# Mutating a nanobody against a bacterial Fido domain-containing protein

The target, a bacterial Fido domain-containing protein: MTEPRWLTAEEIKVAHERQLVRFGGPPGLRDENALESALGRSVNRWRYEDGDLASLAAAYAFGLARNDAFIDGNKRIAFVAMTLFLRLNNIAFLPDQAEATRMILGLAASEIDEDGLTRWIRDNWPAA

The starting nanobody, numbered sequentially rather than by an antibody scheme: QWQLVESGGGLVQAGGSLRLSCTASGFTFRLNDMGWYRQTAGNEREWVAFIFDDGSAYYADSVKGRFTISRDNAKNTVYLQMNSLKPEDTAVYYCATRPALDLFNEMYWGQGTPVTVSS

In silico complex, binder last:
């Protein structure tokens, strides 16, 4: 697999700010290292574990939903990051919103694991 | 049907205090986050304070130490205690809410209550 286009911390911060404009909530990055760790998860998976695009997107969502890097909007940015990553890599991932909500909330509550999210992304892959 | 009704606005001199109240109905108040925003003519709404369903509170830098947000789940009410008021605090103040467990529902807004701080 060709090396994917990666998300940067600056892109995530901008996307997070835009989410606050739409959805409300306090601004602020609680932990810069937690953000960097979340973003590094996908790169490390590709580098060392032979991940496909679905697994790399799931790694972004997992890291952002669980590392709690922002004061608010961690679940929302987790969803945005995985869909933005896929879009930047030419995958138009457009899931049902109710399903996406259940998956991301379940991920944050440890009711759904990263492999479960990966399977859901593969199951909802856009038609060729 | 969700409703948010703000009260407590008015005219006050600089250095004075006001307490805004926002009473909610039509939803399970304890499961929602609550916020206060303000808007001056010709400008976008500005975030002022936010209180999560668990009671954690956050403030804009411009109001830290002067304003306090609190909630009373038994009365379905969120408060904004505004102390040491400045003319720059003059605005229409809006109560706002969202479900704590949602990705896609935007904030729901009250009608606003005007606050004027005279020098």
């Amino acid at each position: 697999m060709t090396e994917p286009r990666w998300l940067t911390a600056e892109e995530i911060k901008v996307a997070h700010e835009r989410q606050l404009v739409r959805f409300g909530g306090p601004p602020g990055l609680r932990d810069e290292n937690a953000l960097e760790s979340a973003l590094g998860r996908s790169v490390n998976r590709w580098r060392y574990e032979d991940g496909d695009l679905a697994s790399l997107a799931a790694a972004y969502a997992f890291g952002l939903a669980r590392n709690d890097a922002f004061i608010d909007g961690n679940k929302r940015i987790a969803f945005v990051a995985m869909t933005l990553f896929l879009r930047l890599n030419n995958i138009a991932f457009l899931p049902d919103q109710a399903e996406a909500t259940r998956m991301i909330l379940g991920l944050a509550a440890s009711e759904i694991d990263e492999d479960g999210l990966t399977r859901w992304i593969r199951d909802n892959w856009p038609a060729a | 049907q969700w409703q948010l009704v703000e009260s407590g606005g008015g005219l006050v001199q600089a250095g004075g205090s006001l307490r805004l109240s926002c009473t909610a109905s039509g939803f399970t108040f304890r499961l929602n986050d609550m916020g206060w925003y303000r808007q001056t003519a010709g400008n976008e709404r500005e975030w002022v304070a936010f209180i999560f369903d668990d009671g954690s509170a956050y403030y804009a830098d411009s109001v830290k130490g002067r304003f306090t947000i609190s909630r009373d789940n038994a009365k379905n009410t969120v408060y904004l205690q505004m102390n040491s008021l400045k003319p720059e605090d003059t605005a229409v103040y809006y109560c706002a809410t969202r479900p704590a467990l949602d990705l896609f529902n935007e904030m729901y807004w009250g009608q606003g209550t005007p606050v004027t701080v005279s020098s």

All structures and binding outcomes here are computed predictions, not measurements.

## Round 1: F104Q

What is the net effect of F104Q on binding? A large predicted loss. In the starting design, F104 of the binder's CDR3 loop rests against target residues F79, Q97 and A100. With glutamine there, no reliable bound structure emerges. A polar amide is probably a poor substitute for a ring on this largely nonpolar helical surface.

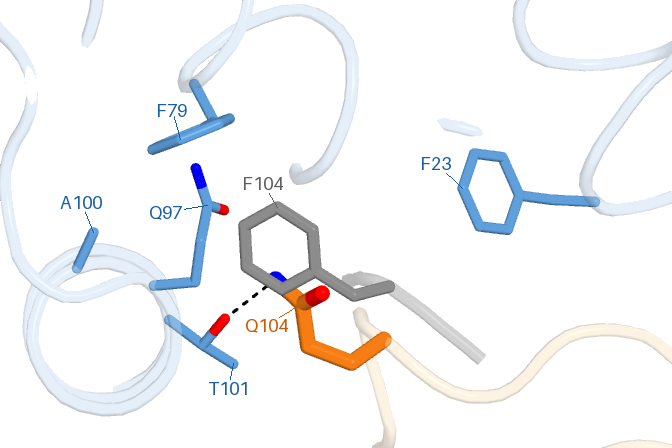
F104Q near target F79, Q97 and A100, with the old side chain gray, the new one orange and target residues blue. In every panel, a dashed line is a polar contact in that particular model; the discussion ignores those that don't recur across predictions.

## Round 2: Y58N and E106D

Does binding drop with Y58N and E106D together? Yes, it is predicted to drop. In CDR2, Y58 touches target P26 and I71, while the smaller asparagine reaches only P26. In CDR3, aspartate keeps E106's salt bridge to target R22 but loses target F23. Shorter reach may matter at either position.

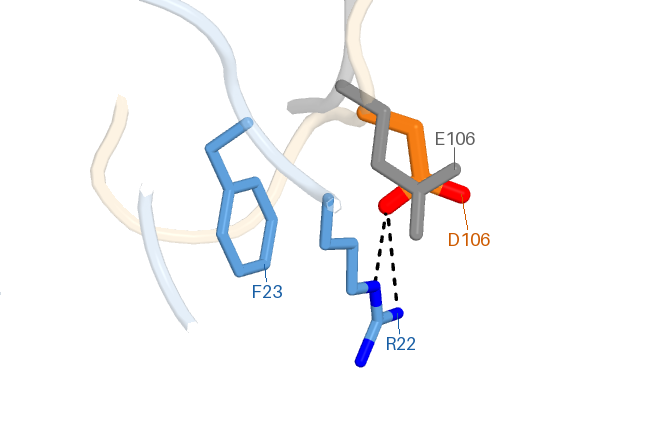
E106D beside target R22 and F23.

## Round 3: R98T

Is R98T likely to harm binding? Yes, the predicted harm is severe. R98 in CDR3 forms a salt bridge with target D72 and hydrogen bonds to the target backbone at F23 and G24. The threonine variant cannot be placed with confidence. Arginine's length and charge seem worth having, even with the target's positive R76 close by.

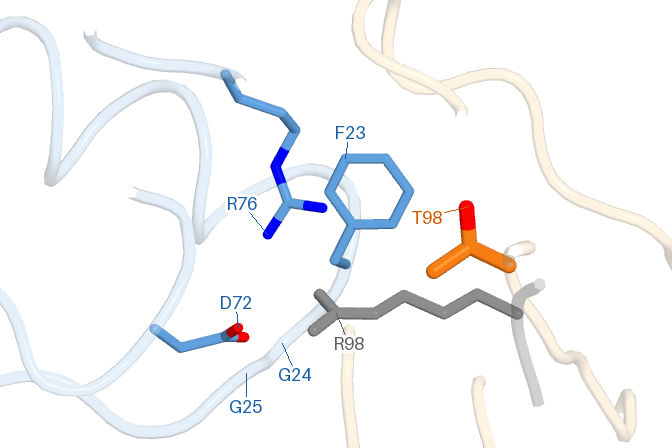
R98T among target F23, G24, D72 and R76.

## Round 4: M107K

Does M107K favor or disfavor binding? It strongly disfavors binding in the prediction. M107 in CDR3 lies against target F23 and G24, and the lysine variant has no dependable binding geometry. Both side chains are long and flexible, so the likely problem is putting a charge into a nonpolar contact.

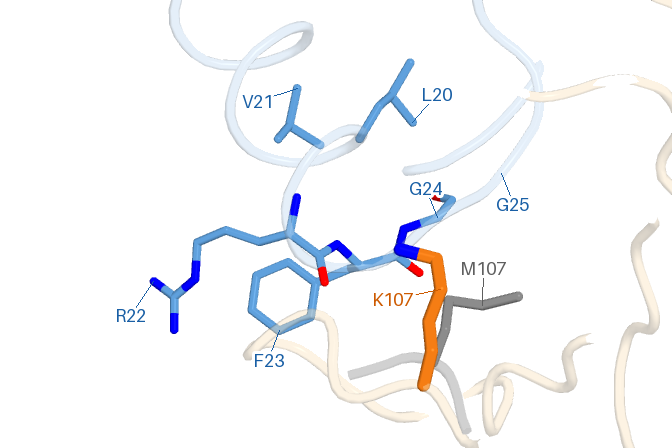
M107K overlaid on the earlier design's pose, near target R22, F23 and G24.

## Round 5: L103Y

How would L103Y change engagement with the target? It is expected to weaken it greatly. L103 in CDR3 nestles among target K75, F79, T101 and I104, and its backbone hydrogen bonds to target R76. Tyrosine yields no convincing complex, perhaps because this pocket between helices cannot take a larger ring with a polar tip.

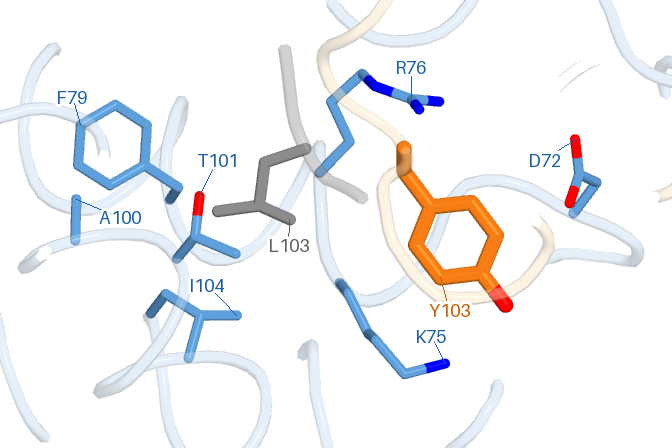
L103Y overlaid on the earlier design's pose, among target K75, F79, T101 and I104.

## Round 6: R98T and L101R

Is complex formation favored or disfavored by R98T with L101R? Heavily disfavored, the prediction says. T98 keeps the hydrogen bond to the target's F23 backbone but loses the G24 bond and the D72 salt bridge. Further along CDR3, L101 leans on target L105, whereas arginine finds no lasting partner. The binder's L103 gains packing against target R76, apparently too little to compensate.

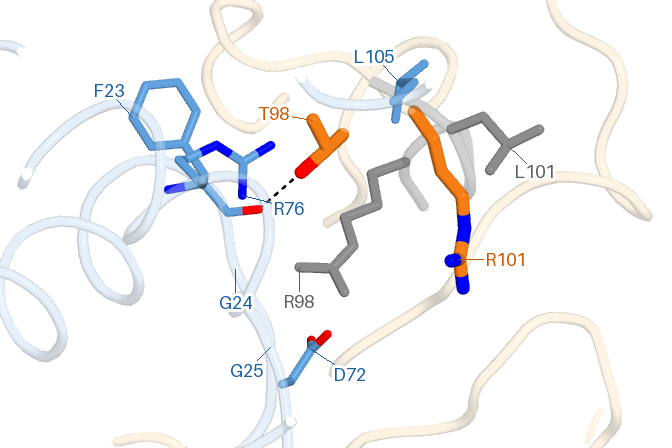
R98T and L101R with target F23, D72, R76 and L105.

## Round 7: F52L and R98T

What is the net effect of combining F52L with R98T? A steep loss in predicted binding. F52 in CDR2 normally covers target P26 and D72, the same aspartate that pairs with the binder's R98. This variant's placement is too uncertain to show new contacts. Since R98T is already very damaging alone, we learn little about leucine at position 52.

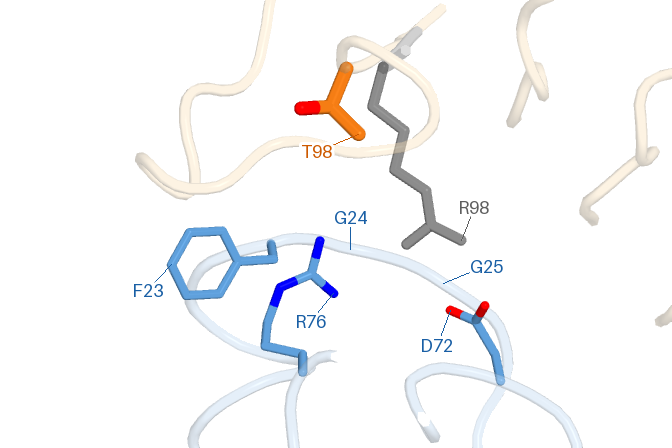
R98T overlaid on the earlier design's pose, near target F23, G24 and D72.

## Round 8: L103Y and F104L

Does binding drop when L103Y is joined by F104L? Yes, computed binding drops sharply. The original leucine and phenylalanine both press against target F79 and its helical surroundings, and replacing them leaves no trustworthy bound arrangement. A smaller neighbor evidently does not rescue the tyrosine, though F104L's own effect remains unknown.

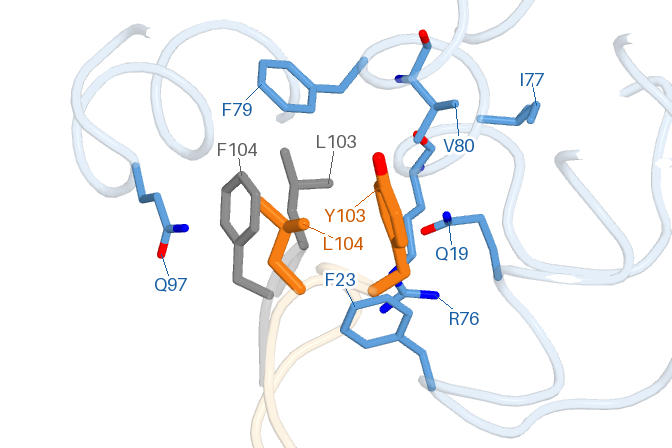
L103Y and F104L overlaid on the earlier design's pose, near target F23, R76, F79 and Q97.

## Round 9: R98T and E106R

Are R98T and E106R together likely to be harmful? Yes, they are predicted to be very harmful. The mutations remove the binder's salt-bridge partners for target D72 and R22, and no reliable complex is found. Arginine at 106 might also repel target R22, but R98T alone could account for the result.

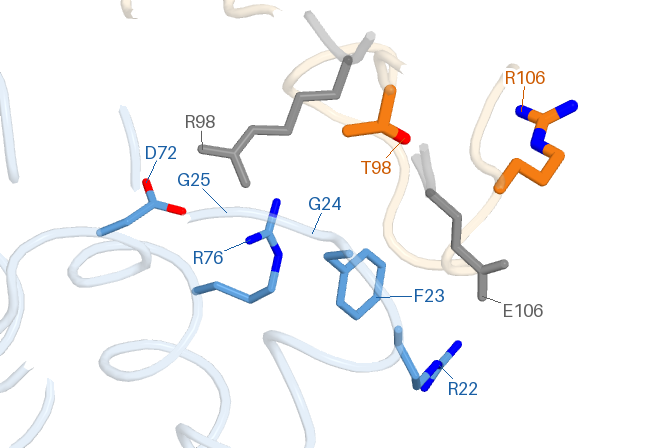
R98T and E106R overlaid on the earlier design's pose, with target R22, F23 and D72.

## Round 10: D33H and N105Q

Do D33H and N105Q favor or disfavor binding? They favor it in the prediction, and both are carried forward as the first changes to the starting design. Position 33 in CDR1 has no stable target contact before or after, and position 105 in CDR3 only grazes target F23 either way. The binder's R98 even loses its hydrogen bond to target G24. The contacts do not explain the gain, and neither mutation can be credited alone.

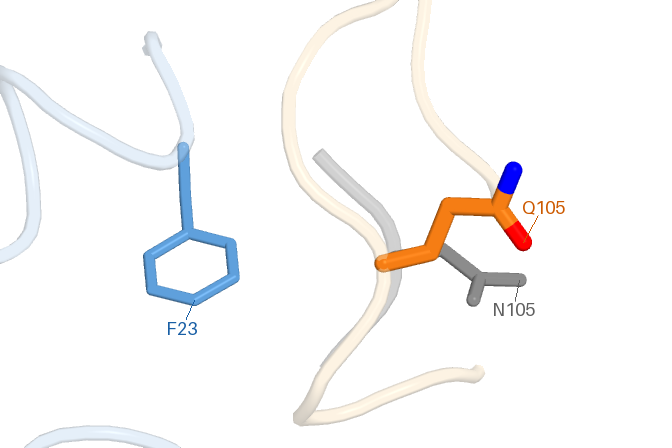
N105Q beside target F23.

## Round 11: E106Y

How would E106Y change engagement with the target? It weakens modelled engagement relative to the best design so far. Tyrosine lies against target R22 and F23, but it cannot form glutamate's salt bridge with R22. Packing alone seems an incomplete replacement for that charge pairing.

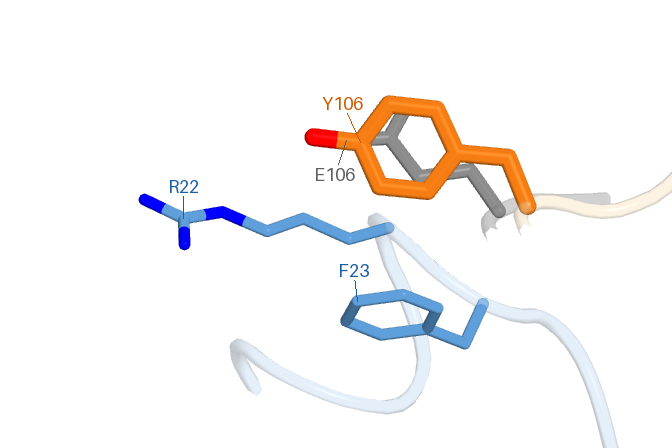
E106Y next to target R22 and F23.

## Round 12: N32H

Is complex formation favored or disfavored by N32H? Favored, according to the prediction, so H32 joins H33 and Q105 in the best design so far. Neither asparagine nor histidine at this CDR1 position makes a persistent target contact. An indirect effect on loop shape is possible, but the contacts offer no explanation.

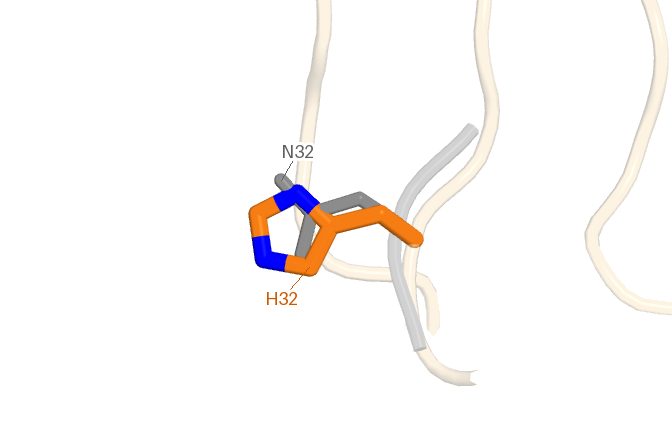
N32H, with no target residue close enough to draw.

## Round 13: Y58V

What does Y58V do to binding overall? It brings a predicted net loss. Valine still touches target P26 and I71, as tyrosine does. Elsewhere, however, the binder's F52 loses target P26, and its R98 loses both packing and a hydrogen bond with target F23. The large ring may help seat the wider interface, which would also fit the loss in the round containing Y58N.

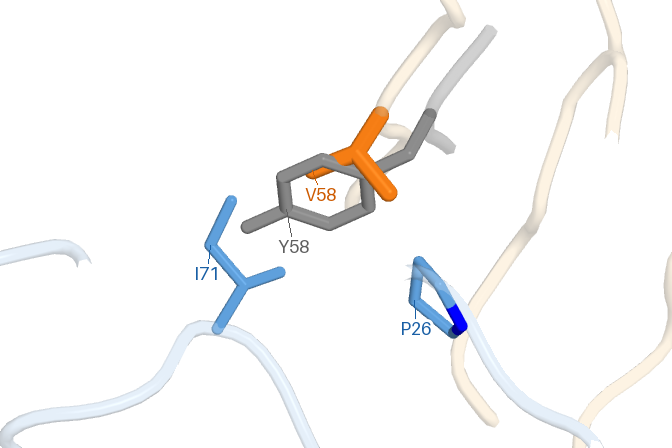
Y58V beside target P26 and I71.

## Round 14: R98Y

Does binding drop with R98Y? Yes, it is predicted to drop a long way. Tyrosine lies along target F23, G24 and G25, hydrogen bonding to D72 and the G25 backbone. The binder's F50 and L103 also gain contacts with target G24 and R76, respectively.

Yet the D72 salt bridge and the F23 hydrogen bond are gone, and framework residue Y37 loses its own bond to target G25. As with threonine, a neutral side chain appears unable to do arginine's job.

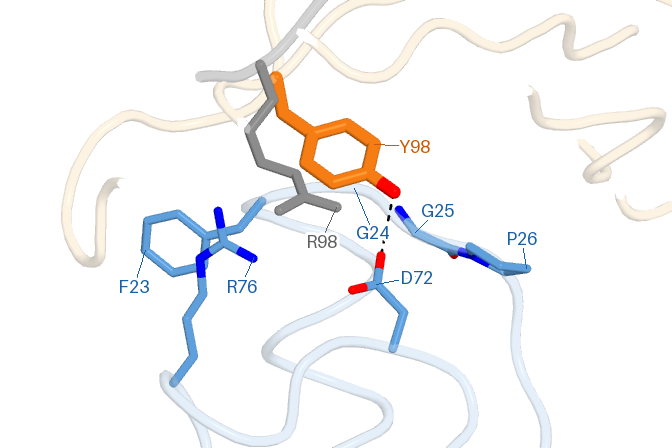
R98Y among target F23, G24, G25 and D72.

## Round 15: D102P

Is D102P likely to hurt binding? Yes, the expected damage is large. The backbone of D102 in CDR3 hydrogen bonds to target R76, while proline holds no consistent contact. Its binder neighbors shift too: L103 leaves target F79, F104 trades target A100 for F23 and R76, and R98 stops packing against target F23. Proline's restricted backbone may bend the loop away from its preferred fit.

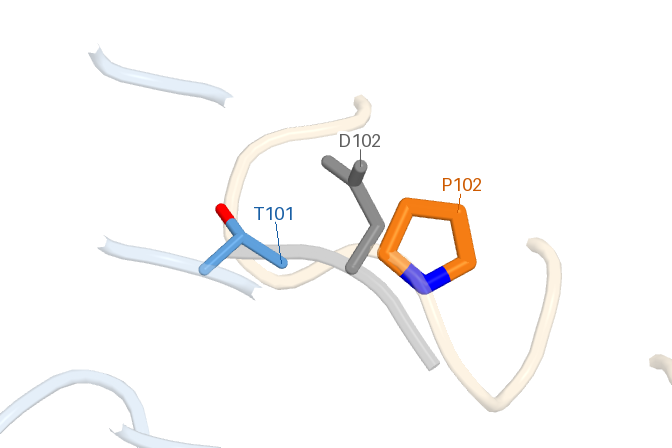
D102P near target T101.

## Round 16: F104Y

Does F104Y favor or disfavor binding? It is predicted to disfavor it. The ring still meets target F79 and Q97, but contact with target A100 disappears. Tyrosine adds only a hydroxyl, so together with F104Q this suggests a site that prefers a fully nonpolar side chain.

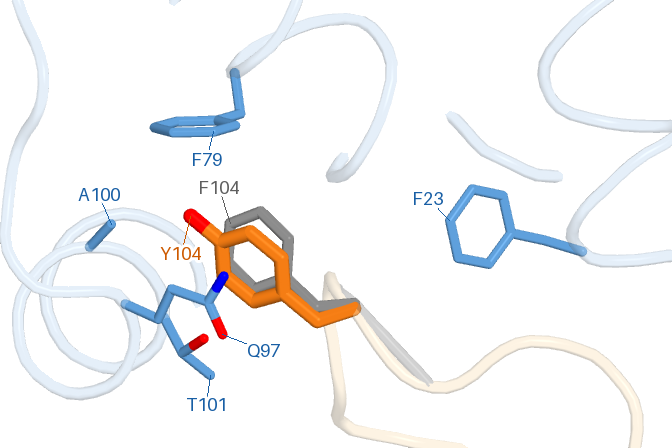
F104Y near target F79, Q97 and A100.

## Round 17: L101R and D102V

How would L101R with D102V change engagement? The pair weakens predicted engagement. Arginine only brushes target L105, where leucine sits against it, and valine loses D102's backbone hydrogen bond to target R76. The binder's R98, L103 and F104 show the same contact changes as with D102P. That hints that aspartate helps shape the loop, although the loss cannot be assigned to either mutation alone.

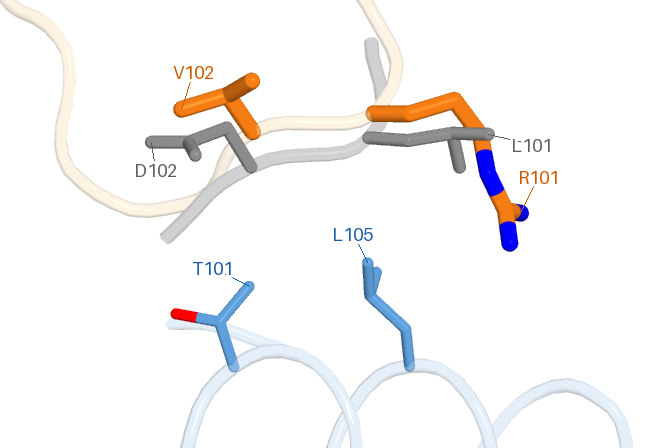
D102V and L101R with target T101 and L105.

## Round 18: M107I

Is complex formation favored or disfavored by M107I? It is computed to be favored, and the mutation is kept. Isoleucine preserves methionine's contacts with target F23 and G24 and adds a backbone-to-backbone hydrogen bond with target R22. The binder's R98 also regains its bond to the target's G24 backbone. Unlike lysine, isoleucine keeps the site nonpolar, and its branched shape may steady the backbone.

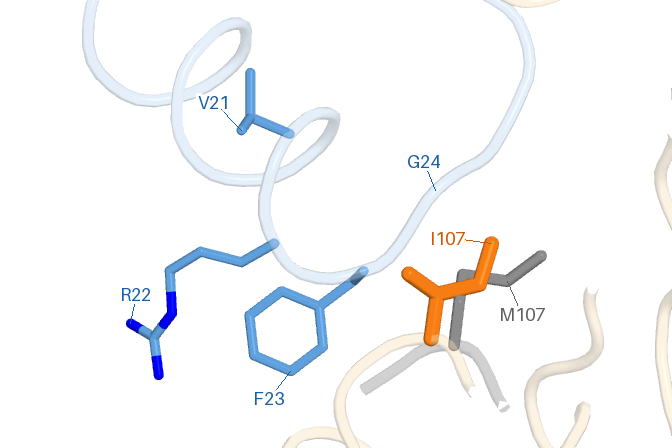
M107I beside target R22, F23 and G24.

## What this target wants from a binder

The best design overall carries N32H, D33H, N105Q and M107I. Its interface is confidently modelled, and its predicted binding is far better than the starting design's.

Its sequence: QWQLVESGGGLVQAGGSLRLSCTASGFTFRLHHMGWYRQTAGNEREWVAFIFDDGSAYYADSVKGRFTISRDNAKNTVYLQMNSLKPEDTAVYYCATRPALDLFQEIYWGQGTPVTVSS

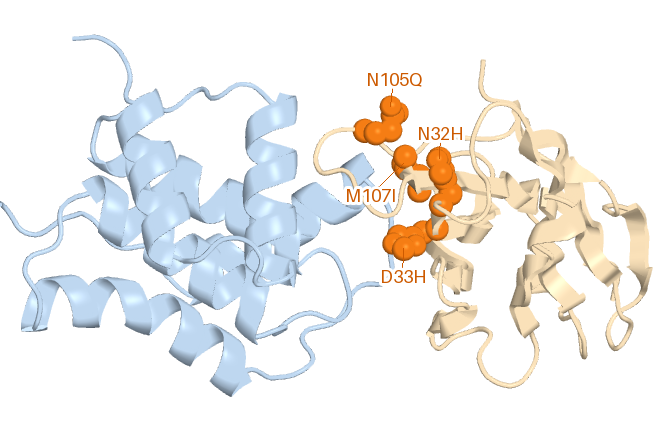
The final complex, with the target pale blue, the binder pale orange and side chains that differ from the start as orange spheres.

The predictions favor a CDR3 that combines charge pairing with closely fitting nonpolar side chains. They favor arginine at 98, reaching target D72 and the F23 and G24 backbone, and glutamate at 106, opposite target R22. Leucine at 103 and phenylalanine at 104 suit the helical surface around target F79, while isoleucine at 107 suits target F23 and G24. Aspartate at 102 appears to support the loop's shape. Leucine at 101 covers target L105, though it is never changed alone.

Outside CDR3, the binder's Y37, W47, F50, F52 and Y58 cradle the target loop from G25 to P27, with tyrosine preferred over valine at 58. H32 and the pairing of H33 with Q105 are also favored, for reasons the contacts do not reveal.

The predictions argue against giving up either salt bridge, or introducing proline at 102, a bulky ring at 103, a polar group at 104 or a positive charge at 107.